Side-chain changes in a minibinder for a STAS/SEC14 domain protein

The starting design was an 82-residue helical minibinder, set against a STAS/SEC14 domain-containing protein from Roseivirga pacifica. All structures and effects on binding described here are computed predictions, with no laboratory measurement behind them.

Target sequence: MSAVITGSWKSYDYHREHDVLVVSTRGERGFSKVASQSIDMWRQIEKECQVNSLHKVLILSEMKGRLKPSDSFQIVEFISKCKIDPILVLAIVASDPHAYDDIKFSEAVAKRRRMIFRAFDSEKAAKAWLKMK

Starting binder sequence: SEEEARKEAEEYLRDALELIKKFDDPEELVKLLIKSFFGHIENKEIAYDVLEEVRKELKKKNKKIYEIFSTIRKEKVKKQKQ

Co-folded model of the target and the binder:
């Protein structure tokens, strides 16, 4: 399964590797609507996981621009409400140090919502954590 | 402009702190917020000015977060002097 979805300032595509939905994101974050655009992507991820009985998601992020902490709160709250059985297991990879720091804030918020979410700066480490071969 | 950069820096901290106030254990979130803030704001003079302004506001509004903020700010100031 593979698809590409694009917008005015970011795009993403996804495919399945074994029992993991792998999502690649690219583009540049704007000044506004950052949370809503991420939420739109997460609605699609939820749908794909439900249709294909997947619950492990790996996001490979090459987004440019910064994710504000206030946007992180909104995005994580939405993810926490996604209906993914038995439970979402989420790994997000960002090799850019600033993007990684932004995602580490999201990880801290997610921990307080009892989510299984980890930030990585290495795709290899993320795949190992997800037990991908 | 410098004025726009200063407003952006103020909103960055204030918006996040309004949400962080709702947590029982805000220390890790405040630490990560300040790290993210200094990574975001290129002009260090603006960053320190805004950080001090927000710290003073917290003294009146939220003593717990004020103390966390003050400890972390002192560490950032010491590192910059090296």

The binder met the target with its first two helices and the loop between them. From helix 1, Y12, A16, L19 and I20 covered a patch made of the target's K68, P69, S70, F73 and F105. From helix 2, L29, L32 and L33 lay against the target's P69, F105, A108, V109 and R112. Around this largely nonpolar center, the binder's F23, D25 and E28 met target R112, while its K35, S36, G39 and H40 reached target D101, D102 and R66.

Each round changed one or two binder residues and compared the result with the parent sequence, meaning the best design up to that point.

Round 1. The change S36->E replaced a helix 2 serine that hydrogen-bonded to the target's D102. It was predicted to weaken binding greatly, and the variant could not be placed on the target with confidence. A likely cause was repulsion, since glutamate would bring a negative charge close to the target's D101 and D102.

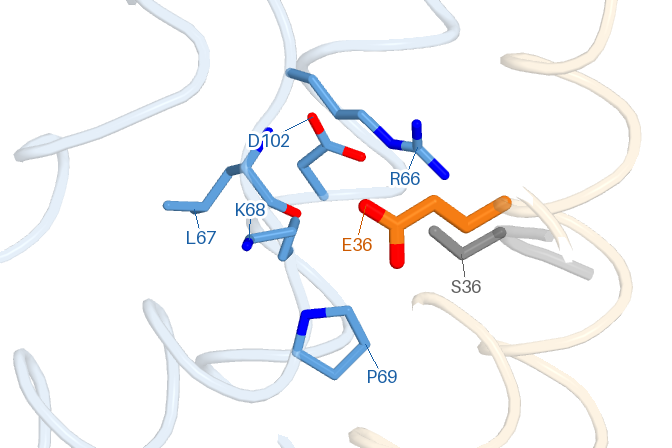
S36->E near target R66, P69 and D102, with the old side chain in gray, the new one in orange and target residues in blue. Only one of the repeated predictions is pictured each time, with dashes for its possible hydrogen bonds; only those that persist from model to model count as bonds in the text.

Round 2. L19->F in helix 1 was paired with L29->I in helix 2. L19 had rested on the target's S70 and F73, and L29 on its F105, A108, V109 and R112. The pair ranked far worse and gave no reliable binding geometry. Both replacements were hydrophobic, so shape may have been the problem, though neither could be blamed separately.

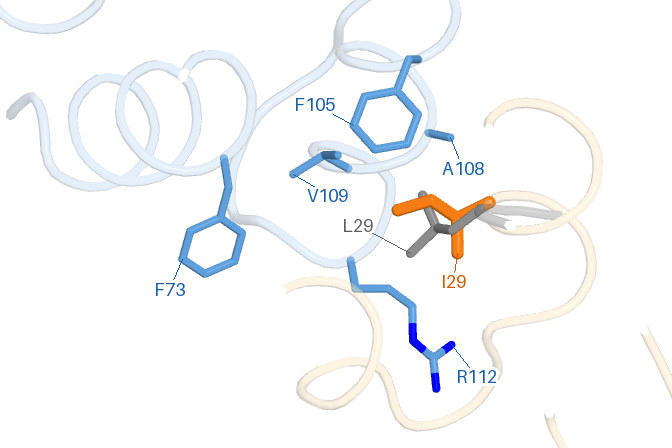
L29->I among target F73, F105, A108, V109 and R112.

Round 3. D25->L altered a loop aspartate that held the target's R112 through a salt bridge and a backbone hydrogen bond. Predicted affinity decreased. The leucine only grazed target F73, and the binder shifted: its D15 gained hydrogen bonds to target S70, but its I20 left target F73 and F105. Removing the aspartate may have loosened the loop and disturbed the packing beside it.

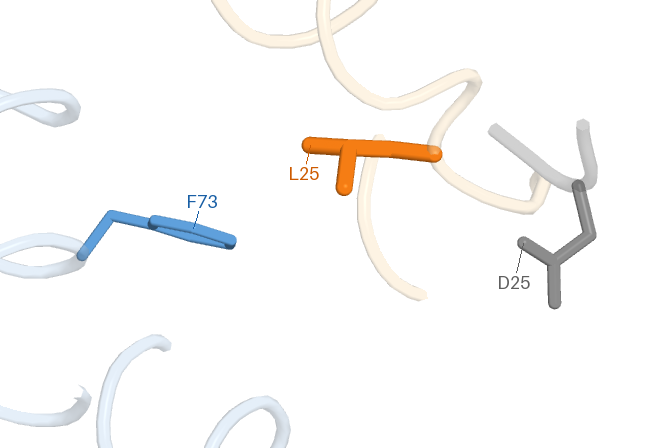
D25->L and target F73, with the old binder superimposed on the new pose.

Round 4. Y12->K and S36->W were made together. The tyrosine had lain against the target's K68 and P69, and the serine had bonded to its D102. The changes were predicted to destabilize the complex severely, and no trustworthy pose emerged. Lysine might have been repelled by target K68, or tryptophan might have been too bulky for the serine's place.

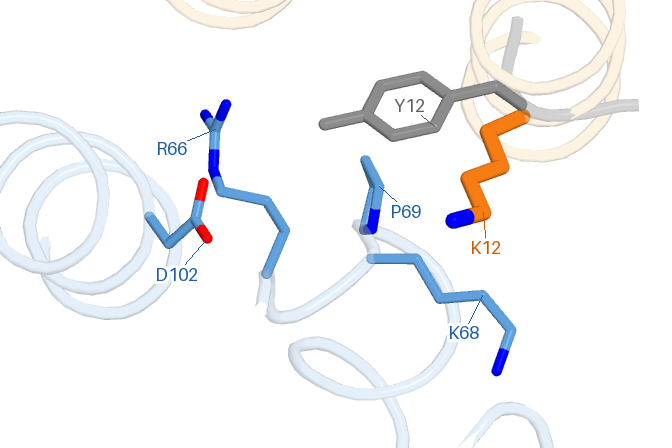
Y12->K with target R66, K68, P69 and D102.

Round 5. Both L29->F and H40->V fell in helix 2, where the leucine sat on the target's F105, A108, V109 and R112 and the histidine leaned on its R66. This variant ranked far worse, with its placement left uncertain. A rigid ring might have crowded the leucine's site, and a short valine might have failed to reach the arginine.

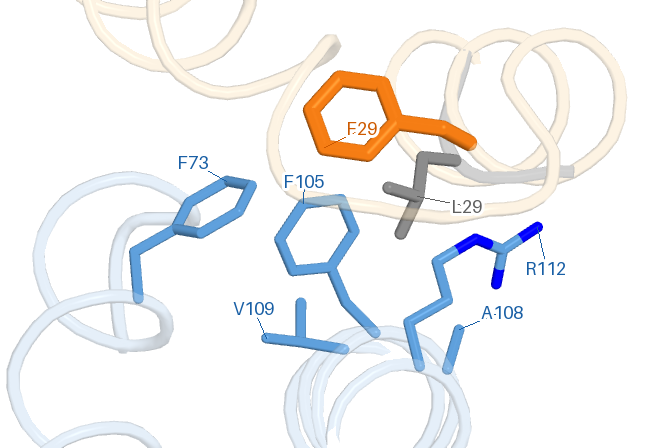
L29->F near target F105, A108, V109 and R112, with the variant overlaid on the earlier design's pose.

Round 6. L29->E changed that same leucine alone, at its site on the target's F105, A108, V109 and R112. The change was predicted to weaken binding. Glutamate kept contact with A108 and formed a salt bridge to R112, while the binder's E28 lost its own. Contact with target F105 and V109 disappeared, and an exchanged salt bridge apparently could not repay that loss of hydrophobic packing.

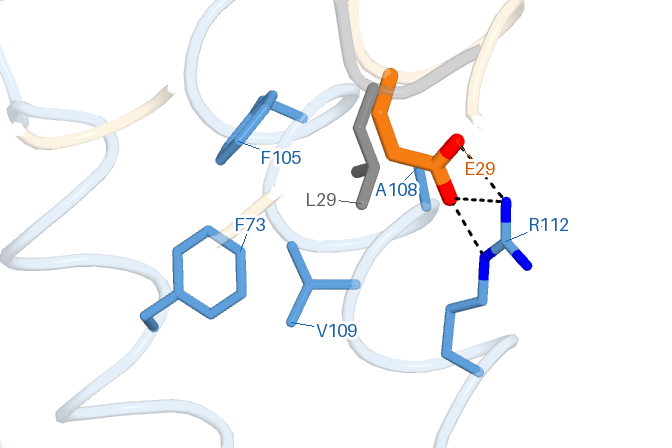
L29->E facing target F105, A108, V109 and R112.

Round 7. F23->I replaced a loop phenylalanine that lay against the target's F73 and R112. Predicted affinity increased, and the variant became the parent sequence. Isoleucine touched the same two residues, while the binder's E28 and L29 lost their contacts with R112. The contacts did not explain the gain, although a smaller side chain may have fitted this edge more comfortably.

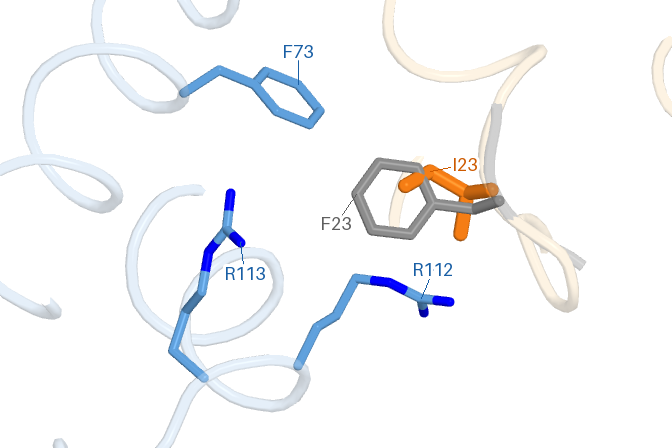
F23->I beside target F73, R112 and R113.

Round 8. The next change, D24->W, involved a loop residue with no lasting contact with the target. It ranked worse than the parent sequence. Tryptophan found no stable partner either, so any cost was probably indirect, perhaps from losing an aspartate that suited the turn or from exposing a large ring to solvent.

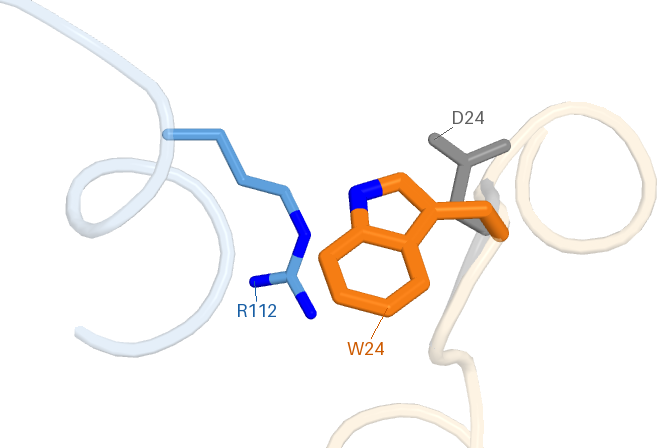
D24->W near target R112.

Round 9. S36->N was made at a serine that, in the current parent sequence, only brushed the target's R66, P69 and D102. It was predicted to strengthen binding greatly and was carried forward. Asparagine rested against target D101 and hydrogen-bonded to its backbone. The binder's A16 also settled onto target P69, while its Y12 lost target K68. The neutral amide seemed to offer more reach than serine without the charge of glutamate or the bulk of tryptophan.

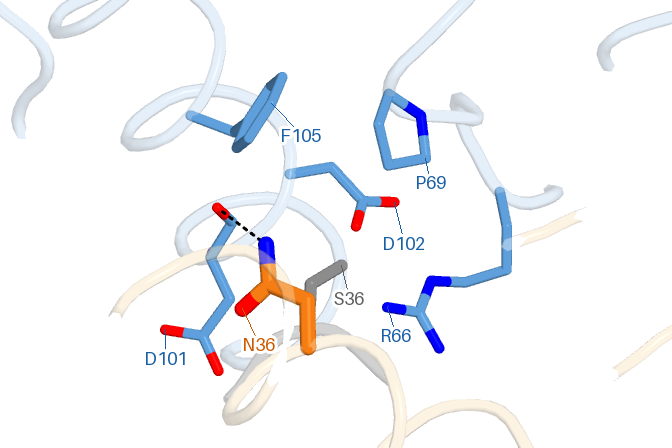
S36->N amid target R66, P69, D101, D102 and F105.

Round 10. L29->Q put an amide in place of the leucine covering the target's F105, A108 and V109. Predicted affinity decreased sharply. Glutamine touched A108 and hydrogen-bonded to its backbone, but lost F105 and V109. As with glutamate, a new polar bond appeared to be a poor trade for covering a nonpolar surface.

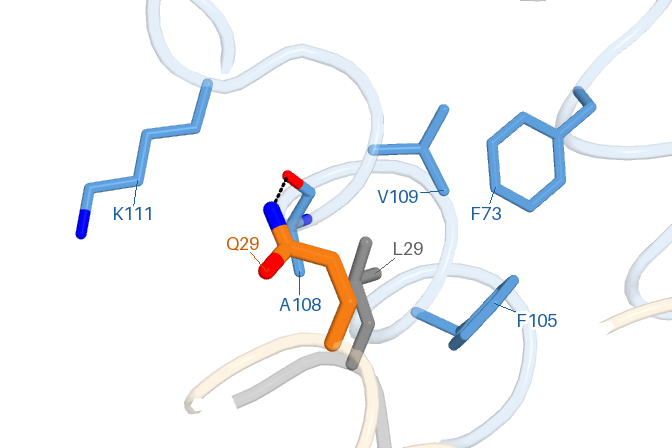
L29->Q with target F105, A108, V109 and K111.

Round 11. Y12->P was combined with K35->T. The tyrosine had rested on the target's P69, and the lysine had formed a salt bridge with its D101. The combination ranked far worse and yielded no dependable pose. Proline lacks the backbone NH that a helix needs, so distortion of helix 1 was plausible, but its effect was not separated from the threonine's.

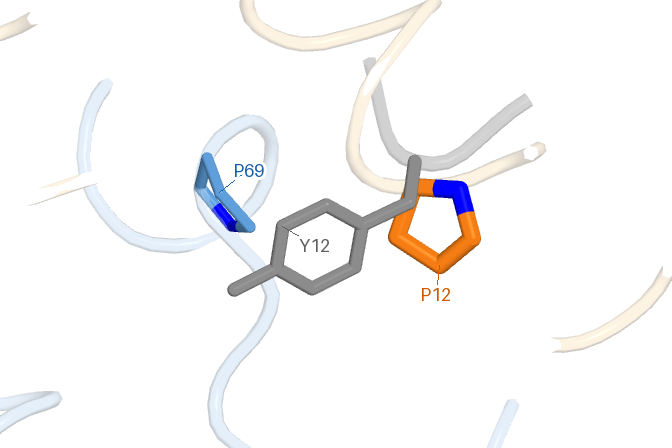
Y12->P next to target P69.

Round 12. K35->E reversed the charge of the helix 2 lysine paired with the target's D101. Predicted affinity was essentially unchanged, and the parent sequence was retained. Glutamate made no persistent contact with the target. The salt bridge therefore seemed to contribute little, as is common for ion pairs exposed to water, and its loss was unlikely to explain round 11.

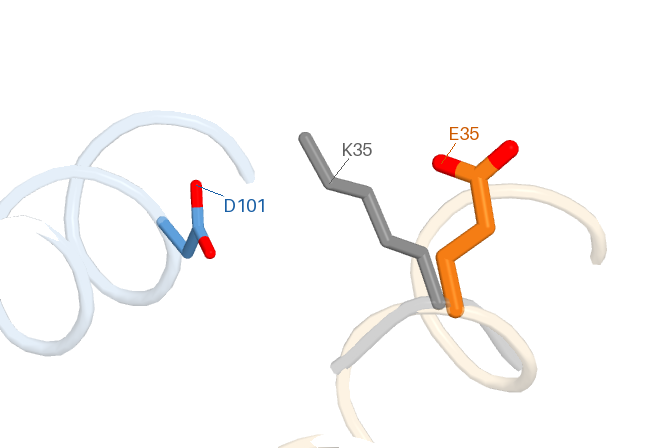
K35->E and target D101.

Round 13. L29->V and L33->V shortened two helix 2 leucines, the first lying on the target's F105, A108 and V109 and the second on its P69. Together they were predicted to destabilize the complex strongly. Each valine touched only F105. Some peripheral contacts appeared, but the binder's I20 lost target F73 and its E28 lost target A108. The shorter side chains probably left the center of the interface underfilled.

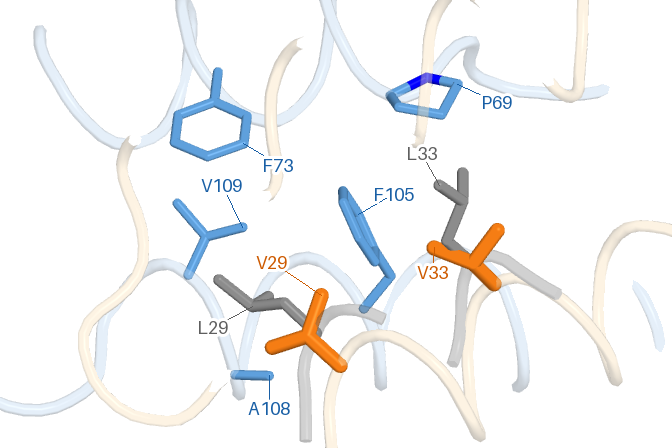
L29->V and L33->V against target P69, F73, F105, A108 and V109.

Round 14. D25->Y changed the loop aspartate, which by then made only glancing contact with the target's R112. The variant ranked far worse. Tyrosine made no regular contact with the target. Much as in round 3, the binder's D15 bonded to target S70 and its I20 came off target F73. The recurrence suggested that aspartate mattered for shaping the loop and positioning the helices, even without a firm salt bridge.

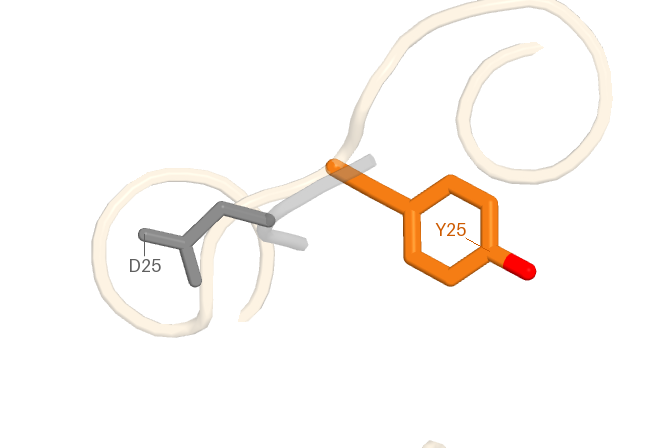
D25->Y, with the old binder superimposed on the new pose and no target residue near enough to draw.

Round 15. Y12->N and E28->Y took one residue from each interface helix. Y12 had touched the target's P69, while E28 lay on its A108 and formed a salt bridge with its K111. The pair was predicted to weaken binding greatly, and no convincing arrangement of the complex was found. Reduced cover over the proline, the missing salt bridge or the new ring's bulk could each have contributed.

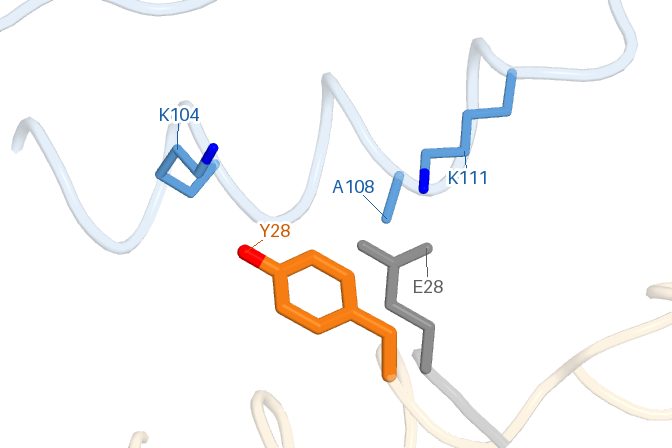
E28->Y near target K104, A108 and K111.

Round 16. Y12->V accompanied L29->F, replacing the tyrosine on the target's P69 and the leucine on its F105, A108 and V109. Predicted affinity decreased steeply. Valine still touched P69, but phenylalanine reached only F105. The binder's N36 lost its hydrogen bond to the backbone of target D101, and its I20 lost target F73. The ring may have wedged the surfaces apart, which would also fit round 5, although it was never tried alone.

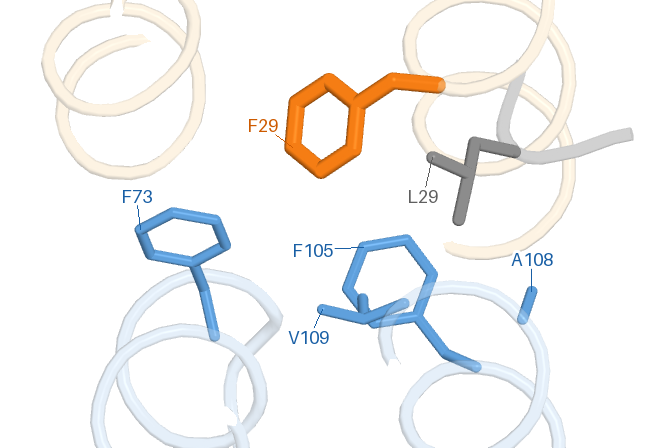
L29->F among target F73, F105, A108 and V109.

Round 17. G39->S and H40->Y changed neighbors in helix 2. The glycine had scarcely reached the target's R66 and H98, and the histidine had rested on R66. The pair was predicted to stabilize the complex and became the parent sequence. Serine hydrogen-bonded to R66 through both backbone and side chain, tyrosine lay against target R66 and K68, and the binder's Y12 regained K68. Hydroxyl groups and aromatic rings suit such long basic side chains, so either change, or both, could have supplied the gain.

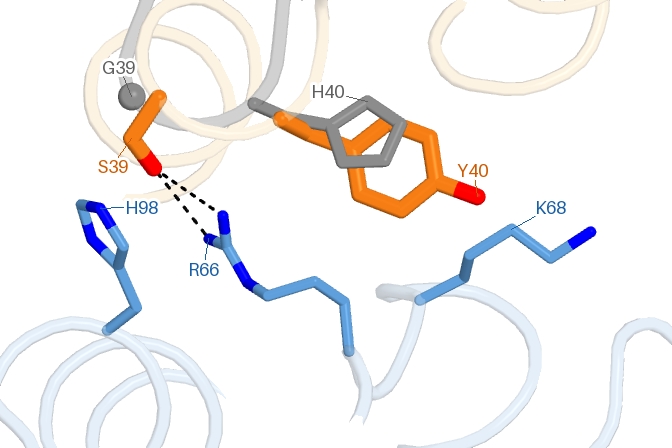
G39->S and H40->Y with target R66, K68 and H98.

The best design overall came from round 17 and carried F23->I, S36->N, G39->S and H40->Y. It ranked far better than the starting design, and its interface was modelled with confidence.

Final binder sequence: SEEEARKEAEEYLRDALELIKKIDDPEELVKLLIKNFFSYIENKEIAYDVLEEVRKELKKKNKKIYEIFSTIRKEKVKKQKQ

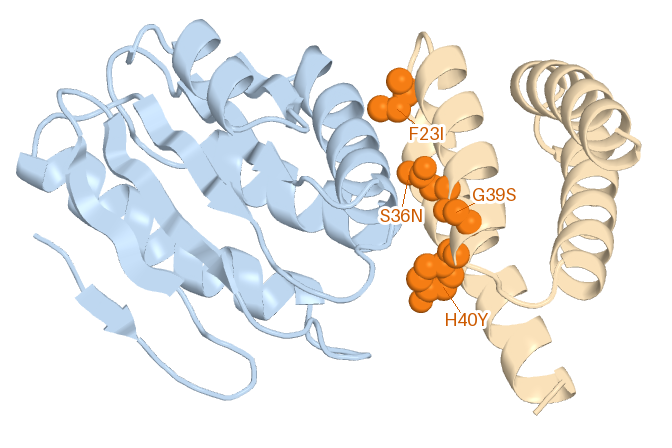
The whole final complex, with the target in pale blue, the binder in pale orange and side chains that differ from the start as orange spheres.

For this target, the predictions favored a closely fitted hydrophobic center, with the binder's A16, L19, I20, L29, L32 and L33 covering the target's P69, F73, F105, A108 and V109. Leucine was the preferred residue at binder position 29: polar replacements ranked worse alone, and other hydrophobic shapes ranked far worse in pairs. The binder's I20 lost target F73 in several poorer variants, making that contact worth preserving. Binder Y12, over target K68 and P69, also seemed best kept, although it was only ever changed alongside another residue.

Around that center, the predictions favored isoleucine at binder position 23 beside target R112, and a small neutral amide at 36 to reach the backbone of target D101. Serine at 39 and tyrosine at 40, taken together, suited the target's R66 and K68. The binder's K35 salt bridge appeared dispensable, while the value of E28 pairing with target K111 was not isolated. The predictions argued against an acid at binder position 36, against large hydrophobic replacements for the loop aspartates at 24 and 25, and against giving up central packing for an extra polar bond.